# Tuning a helical minibinder against a Methylomonas rhodanese

The target, a rhodanese from Methylomonas: MKKSIFLALSTLVVSFRLTAGELAEVGAEQLLDMQKNQNALVIDVRTEQEWQASGVIPQSRLLQSFDANGQIDQEAWSSQVEKLKTSPDQPVILVCRSGNRSAKLGKLLAEQKGMNQIYHLSSGIQGWIKSGKPVKPSCATVACN

The starting minibinder, 63 residues long: GYSVEERKAMLREIVDANDLLPIQLFVIMIEVMEGLNEKEETRIFYEIWGYYKKKQAERAAAQ

Folding the sequences together gives this model.
């Protein structure tokens, strides 16, 4: 009689529910709170000329998306966003001039790339400045004047 | 409201008449571009920013 050895290898298959992320809107005060309390990654997706003109939100990362003609390498840009994150669940807050570009890119990240915790500053840097919030220079806007 | 070409002309006149800091120009552009769509705003921004940088270089060279 052959003894059957039952090797009960409990492979813990953790079923991750990949929820297609939703893009959410935030205001300036919520952005500040998320930076402080959730280590949110704030990404300014505008062009260098725009950064030079207006300055940038303090502690934001600068990662150009659309060029002046409205063209973008979506795969390269989204790959760079992933490389900037410090953890999979780190909130990402996209910033552009008025909110339009950041909405499109937020939908790309959340809906097409399946990223969670994707937000955008709904009124852009314009709303930030109009509400009296501070900007810091990208080198040429303040340090050079 | 004003057309895209009228807004560009207004901004050029402001740049010609004033020695603006970059942030001052940006705030003025927000006001003048109010009501335009993003494509129109982007075109005006790059044309006026280019004009402004050229004007600033001319001012620096005149000293």
């Amino acid at each position: 009689m052959k003894k059957s050895i039952f090797l009960a290898l409990s492979t813990l298959v953790v079923s991750f529910r990949l929820t297609a992320g939703e893009l959410a809107e935030v205001g300036a005060e919520q952005l500040l709170d998320m930076q402080k309390n959730q280590n949110a990654l704030v990404i300014d997706v505008r062009t260098e000329q725009e950064w030079q003109a207006s300055g940038v939100i303090p502690q934001s990362r600068l990662l150009q998306s659309f060029d002046a003609n409205g063209q973008i390498d979506q795969e390269a840009w989204s790959s760079q966003v992933e490389k900037l994150k410090t953890s999979p669940d780190q909130p990402v807050i996209l910033v552009c001039r008025s909110g339009n570009r950041s909405a499109k890119l937020g939908k790309l990240l959340a809906e097409q790339k399946g990223m969670n915790q994707i937000y955008h500053l709904s009124s852009g840097i314009q709303g930030w400045i109009k509400s009296g919030k501070p900007v810091k220079p990208s080198c040429a806007t303040v340090a050079c004047n | 409201g004003y057309s895209v070409e009228e807004r560009k002309a207004m901004l050029r006149e402001i740049v010609d008449a004033n020695d603006l800091l970059p942030i001052q120009l940006f705030v003025i552009m927000i006001e003048v571009m109010e009501g335009l769509n993003e494509k129109e705003e982007t075109r005006i921004f790059y044309e006026i920013w280019g004009y402004y940088k050229k004007k600033q270089a001319e001012r620096a060279a005149a000293q």

The site combined two helical stretches of the target, around Ala53 and Ile129, with loops carrying Thr47, Ala68 and the positively charged Arg97. The binder's second helix lay against both helical stretches, while its third offered aromatic rings to the area around Gln49 and acidic side chains to Arg97 and Arg101. All structures and binding effects here were predicted by computer, not measured in a laboratory.

Each mutant was built from, and compared with, the best design so far, called the parent sequence. Substitutions always refer to the binder.

## 1. p.Pro22Val and p.Tyr46Met

Binder Pro22 rested on target Ala53, while Tyr46 hydrogen-bonded to target Thr47 and packed against Gln49 and Ala68. With valine and methionine in their places, the model judged binding less likely. No reliable pose emerged, and the effects of the two substitutions could not be separated.

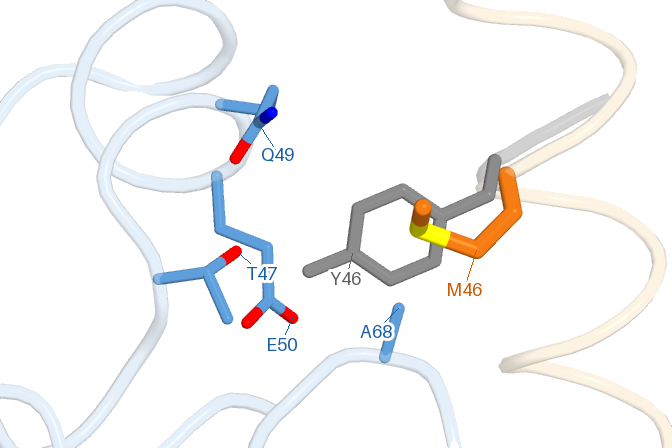
p.Tyr46Met laid onto the parent's pose, with the old side chain gray, the new one orange, and target Thr47, Gln49, Glu50 and Ala68 blue. Throughout, dashed lines are the polar contacts of just the one model drawn; a bond that most other predictions lack is treated as absent in the text.

## 2. p.Pro22Ile

This mutant changed only the second-helix proline touching target Ala53, making it isoleucine. It was less likely to bind, by the model, and its position on the target was uncertain. A bulky, branched side chain may have fitted poorly here.

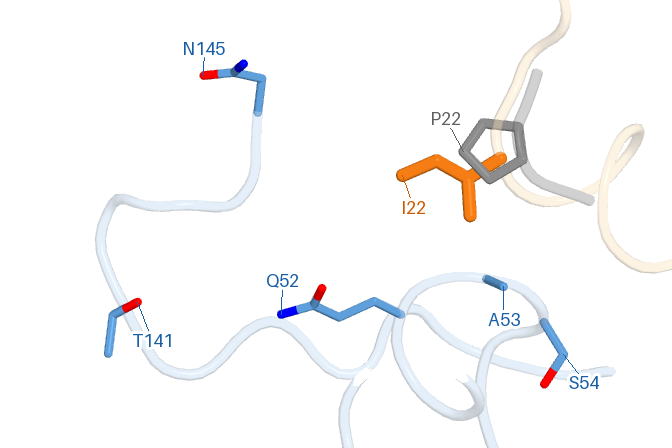
p.Pro22Ile beside target Gln52, Ala53 and Ser54.

## 3. p.Pro22Ala

Alanine next replaced the same proline against target Ala53. The model rated this mutant more likely to bind, and it became the parent sequence. Ala22 kept the contact, and binder Glu38 gained a salt bridge to target Arg97. Small and comfortable in a helix, alanine probably suited a close approach to the target.

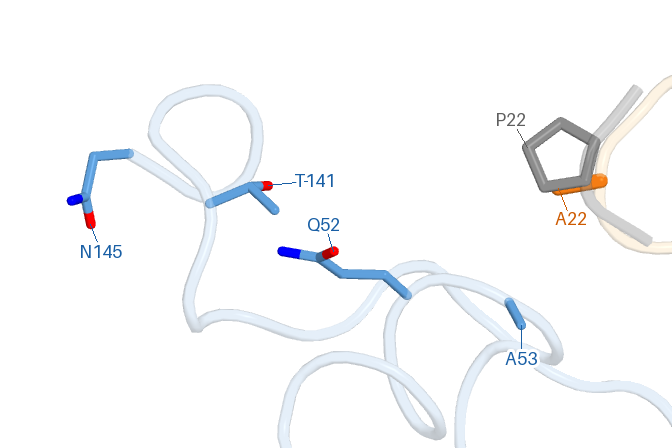
p.Pro22Ala near target Gln52 and Ala53.

## 4. p.Ala22Glu

Glutamate took the place of the alanine on target Ala53. Predicted binding became far less likely, with no dependable pose. A long, charged side chain was presumably a poor partner for the target's methyl group, again suggesting a preference for something small.

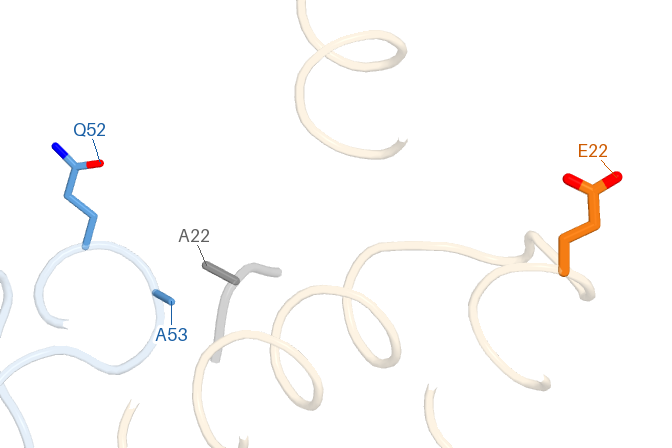
p.Ala22Glu overlaid on the parent's pose, with target Gln52 and Ala53.

## 5. p.Ile23Val and p.Phe26Met

Binder Ile23 touched target Ser54, and Phe26 lay against Ser54, Ile125 and Ile129. Changing them to valine and methionine left the mutant much less likely to bind, by the model, which could not place it with confidence. Either the shorter side chain or the missing ring could have loosened the packing.

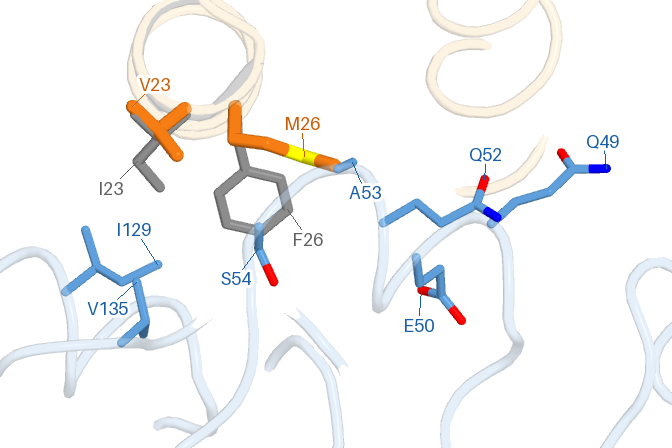
p.Ile23Val and p.Phe26Met laid onto the parent's pose, near target Ala53, Ser54, Ile129 and Val135.

## 6. p.Glu41Asp

On the third helix, Glu41 formed a salt bridge with target Arg97. Aspartate kept the charge on a side chain one carbon shorter. The model found binding far less likely and settled on no clear pose, suggesting that reach mattered at this position.

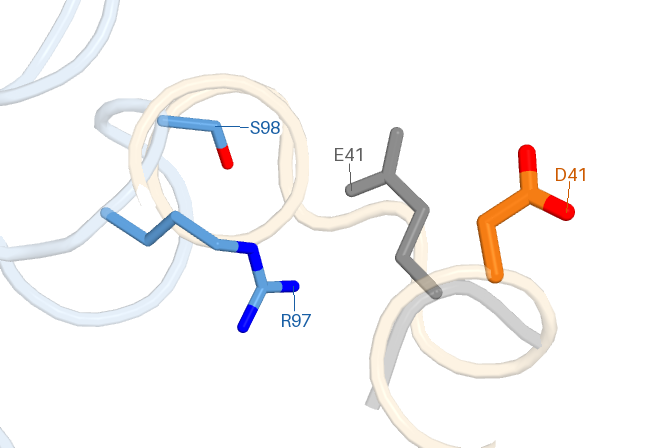
p.Glu41Asp overlaid on the parent's pose, with target Arg97 and Ser98.

## 7. p.Tyr46Asn

Asparagine replaced the tyrosine that hydrogen-bonded to target Thr47 and leaned on Gln49 and Ala68. By the model, this mutant was much less likely to bind, and its contacts were unresolved. Asparagine can form hydrogen bonds too, but it probably lacked the ring's length and packing surface.

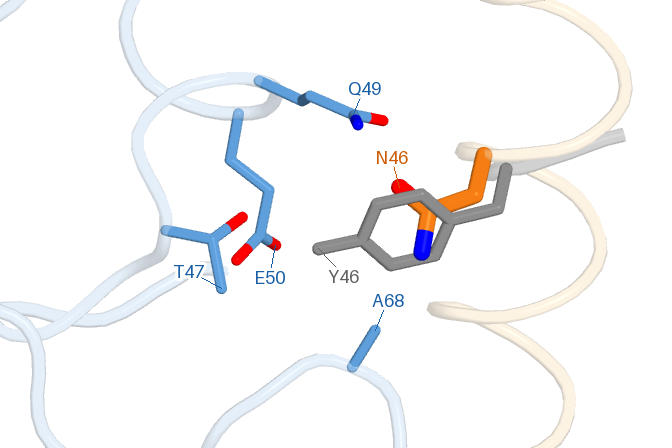
p.Tyr46Asn laid onto the parent's pose, beside target Thr47, Gln49 and Ala68.

## 8. p.Trp49Phe

Binder Trp49, which covered target Gln52 and Ala53, became phenylalanine. The modelled likelihood of binding fell sharply, and no trustworthy pose remained. Being aromatic was apparently not enough, perhaps because tryptophan's larger ring system covered more of the target helix.

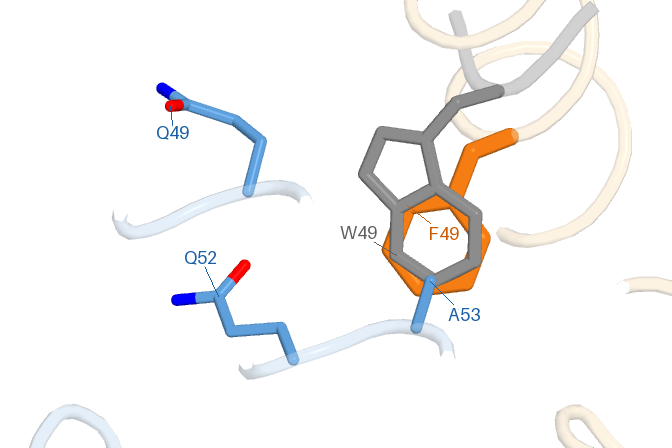
p.Trp49Phe with target Gln49, Gln52 and Ala53.

## 9. p.Ile30Leu and p.Phe45Ile

Leucine replaced Ile30, which met target Gln126 and Lys130, and isoleucine replaced Phe45, which met Glu50 and Ala53. The pair made binding far less likely in the model and left the pose uncertain. Both positions stayed hydrophobic, so shape probably mattered at one or both.

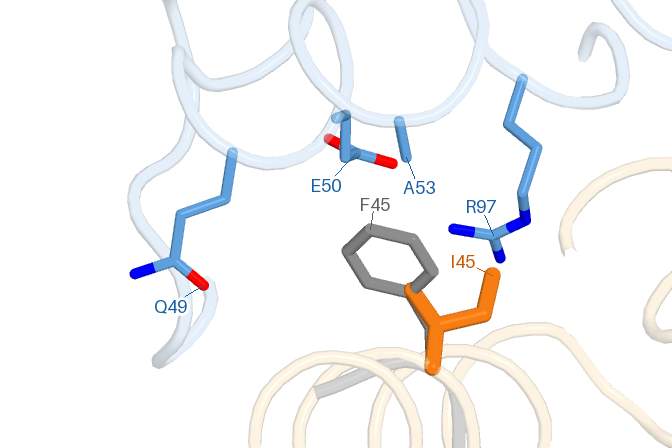
p.Phe45Ile overlaid on the parent's pose, near target Gln49, Glu50, Ala53 and Arg97.

## 10. p.Phe26Tyr

This substitution added a hydroxyl to the ring lying against target Ser54, Ile125 and Ile129. The mutant was far more likely to bind, by the model, and took over as the parent sequence. Tyr26 packed against target Ala53, Ser54 and Ile129. Its hydroxyl may have suited the partly polar surroundings, but no new hydrogen bond appeared, and the contacts did not explain so large a gain.

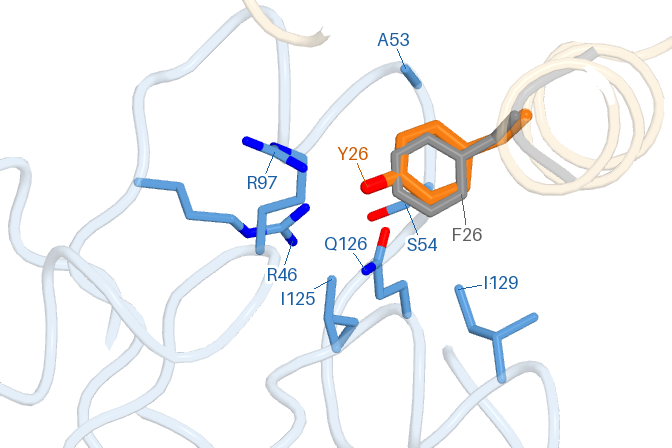
p.Phe26Tyr among target Ala53, Ser54, Ile125 and Ile129.

## 11. p.Lys8Ile and p.Thr42Asp

Lys8, on the binder's first helix, had no lasting contact with the target, and Thr42 only grazed target Arg97. With isoleucine and aspartate there, the model considered binding more likely, and both substitutions were carried forward. Asp42 formed a salt bridge with Arg97, although binder Tyr46 lost its packing on target Gln49. Ile8 made no steady contact, so the new charge pair was the likelier cause, but neither substitution was tested alone.

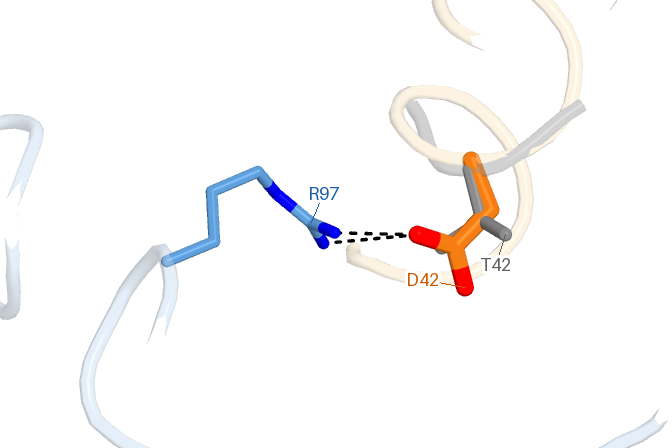
p.Thr42Asp beside target Arg97.

## 12. p.Ile30Thr and p.Glu38Trp

Binder Ile30 packed against target Gln126, Ile129 and Lys130, and Glu38 against Asn100. Swapping in threonine and tryptophan gave a mutant the model rated much less likely to bind. Thr30 retained only Gln126, and Trp38 merely brushed Arg97 and Asn100, though binder Tyr46 regained target Gln49. Thinner packing or the loss of an acid near arginine could have been responsible.

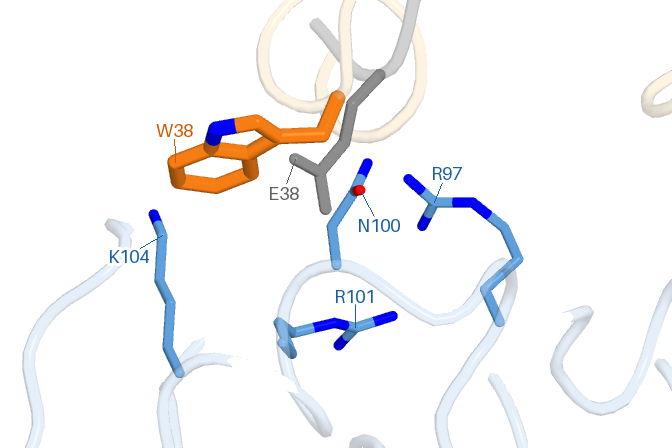
p.Glu38Trp with target Arg97, Asn100, Arg101 and Lys104.

## 13. p.Glu41Gln

The glutamate salt-bridged to target Arg97 became glutamine, neutral and of similar length. Binding was more likely, according to the model, making this the new parent sequence. Gln41 hydrogen-bonded to target Arg97 and Gln126. Binder Glu38 also gained a salt bridge to Arg97 and a hydrogen bond to Ser98, and Tyr46 again packed against target Gln49. Together with the aspartate mutant, this suggested that reach and hydrogen bonding mattered more than charge at position 41.

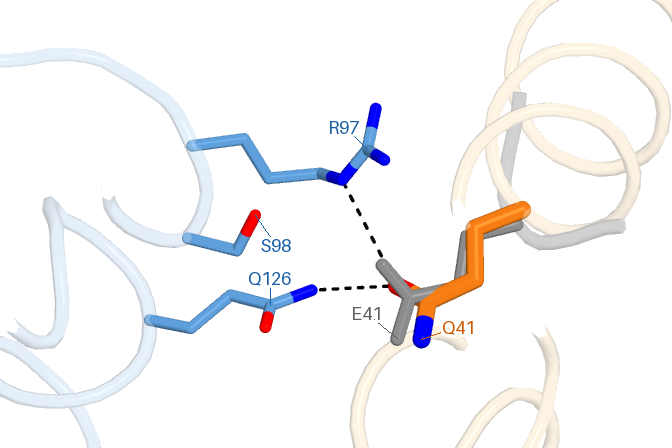
p.Glu41Gln near target Arg97, Ser98 and Gln126.

## 14. p.Ile23Tyr and p.Gly50Ala

Tyrosine replaced Ile23, which touched target Ser54, and alanine replaced Gly50, which had no regular partner on the target. The mutant was about as likely to bind, by the model, so the parent sequence stayed. Tyr23 lay against target Ile129 and Val135 instead, while Ala50 made no steady contact. One patch of packing may simply have been traded for another.

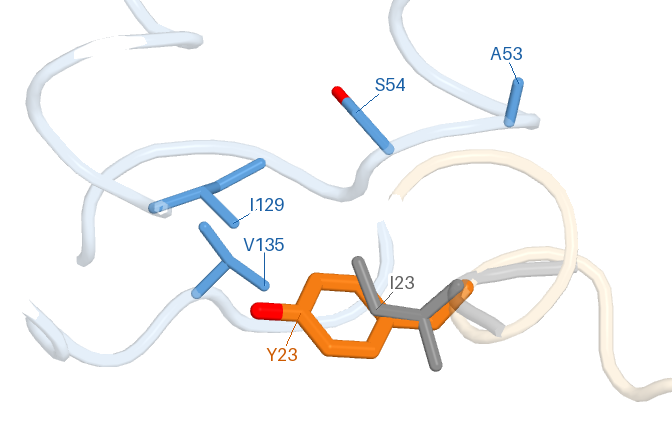
p.Ile23Tyr with target Ala53, Ser54, Ile129 and Val135.

## 15. p.Tyr26Phe and p.Gln41Glu

Two binder residues reverted to their starting identities: Tyr26, which touched target Ala53, Ser54, Ile125 and Ile129, and Gln41, which hydrogen-bonded to Arg97 and Gln126. The model judged the result less likely to bind. Phe26 kept the same neighbors, and Glu41 formed a salt bridge with Arg97. However, binder Glu38 lost its salt bridge and backbone hydrogen bond to that arginine, and Ile30 lost target Ile129. The acids may have competed for Arg97, though the missing hydroxyl could also have contributed.

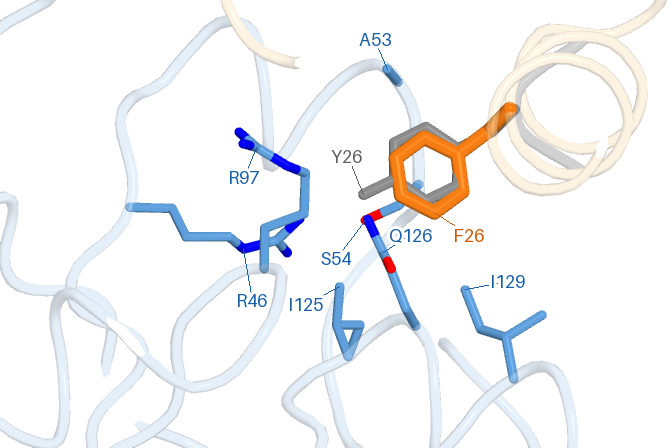
p.Tyr26Phe among target Ala53, Ser54, Ile125 and Ile129.

## 16. p.Glu38Leu and p.Phe45Lys

Binder Glu38 engaged target Arg97, Ser98 and Asn100, while Phe45 rested on Gln49, Glu50 and Ala53. Leucine and lysine in these places made predicted binding far less likely, with no reliable pose. Leucine could not reproduce the acid's polar bonds, and lysine lacked a flat ring, so either might have done the damage.

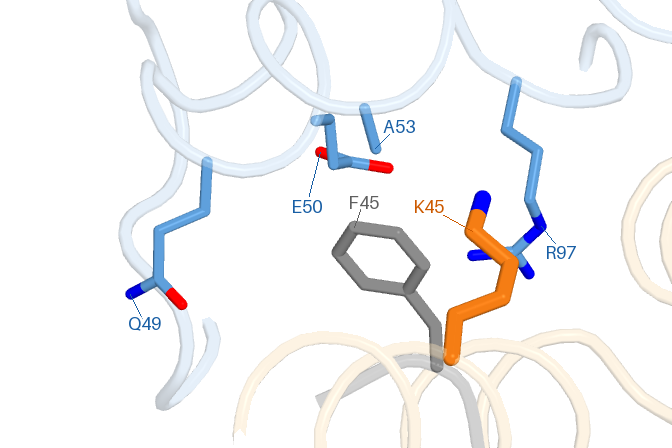
p.Phe45Lys laid onto the parent's pose, near target Gln49, Glu50, Ala53 and Arg97.

## 17. p.Asp42Tyr

Tyrosine replaced the aspartate paired with target Arg97. In the model, the mutant was much less likely to bind and had no well-defined placement. A bulky, neutral ring was probably no substitute for the salt bridge.

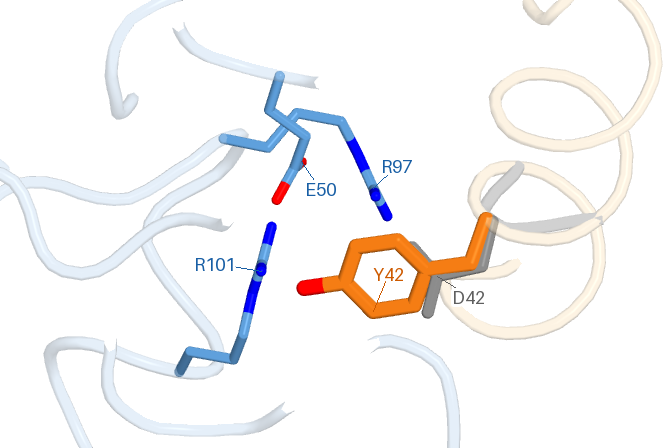
p.Asp42Tyr overlaid on the parent's pose, with target Glu50, Arg97 and Arg101.

## 18. p.Asp42Lys

The same aspartate became lysine, reversing the charge facing target Arg97. Binding was far less likely, by the model, and the contacts could not be established. Repulsion between positive charges was a plausible cause, consistent with a preference for an acid here.

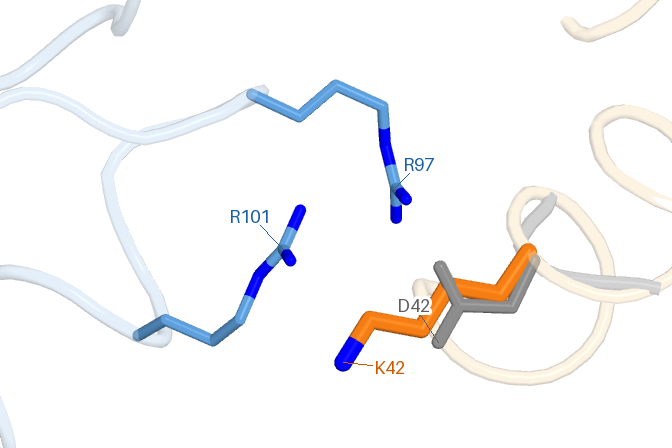
p.Asp42Lys laid onto the parent's pose, beside target Arg97 and Arg101.

## 19. p.Tyr26Met

Methionine replaced the tyrosine nestled against target Ala53, Ser54, Ile125 and Ile129. The model rated this mutant much less likely to bind and offered no dependable pose. Like the earlier double mutant containing Met26, it suggested that a flexible chain could not stand in for a ring spanning the two target helices.

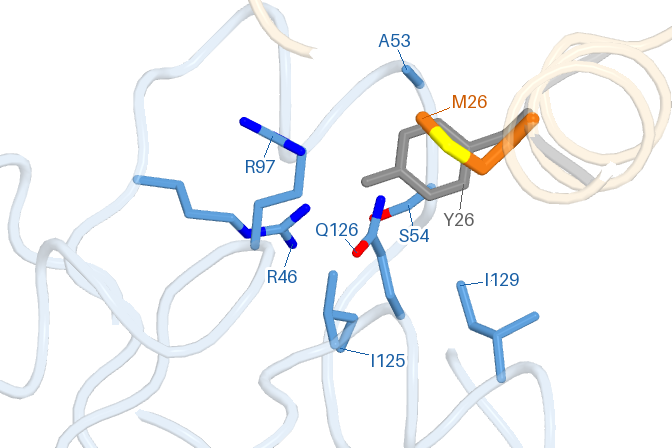
p.Tyr26Met among target Ala53, Ser54, Ile125 and Ile129.

## The final design and what the target wants

The best design was mutant 13, carrying p.Lys8Ile, p.Pro22Ala, p.Phe26Tyr, p.Glu41Gln and p.Thr42Asp. By the model, it was far more likely to bind than the starting minibinder, and its interface was predicted with confidence.

Its sequence: GYSVEERIAMLREIVDANDLLAIQLYVIMIEVMEGLNEKEQDRIFYEIWGYYKKKQAERAAAQ

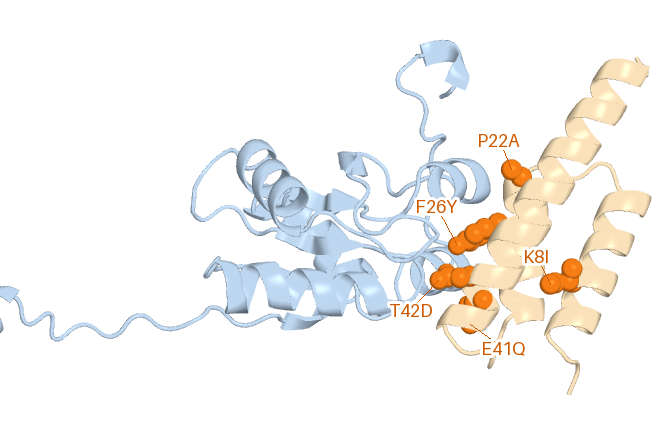
The whole final complex, with the target pale blue, the binder pale orange, and side chains that differ from the start as orange spheres.

Around target Ala53, the predictions favored a small alanine at binder position 22 alongside broad aromatic rings. These were Tyr26 spanning the two target helices, Tyr46 reaching target Thr47, and Trp49 covering Gln49, Gln52 and Ala53. Binder Ile30 and Phe45 added packing but were only changed in double mutants, so their individual importance remained uncertain. Position 23 appeared to tolerate either isoleucine or tyrosine.

Around target Arg97, the predictions favored a polar network, with acids at binder positions 38 and 42 and a neutral glutamine at 41 that also reached target Gln126. The evidence for Glu38 likewise came from its contacts and from double mutants.

The predictions argued against bulk or negative charge at position 22, against shrinking or removing the rings at 26, 46 and 49, against shortening the side chain at 41, and against an aromatic or positive residue at 42.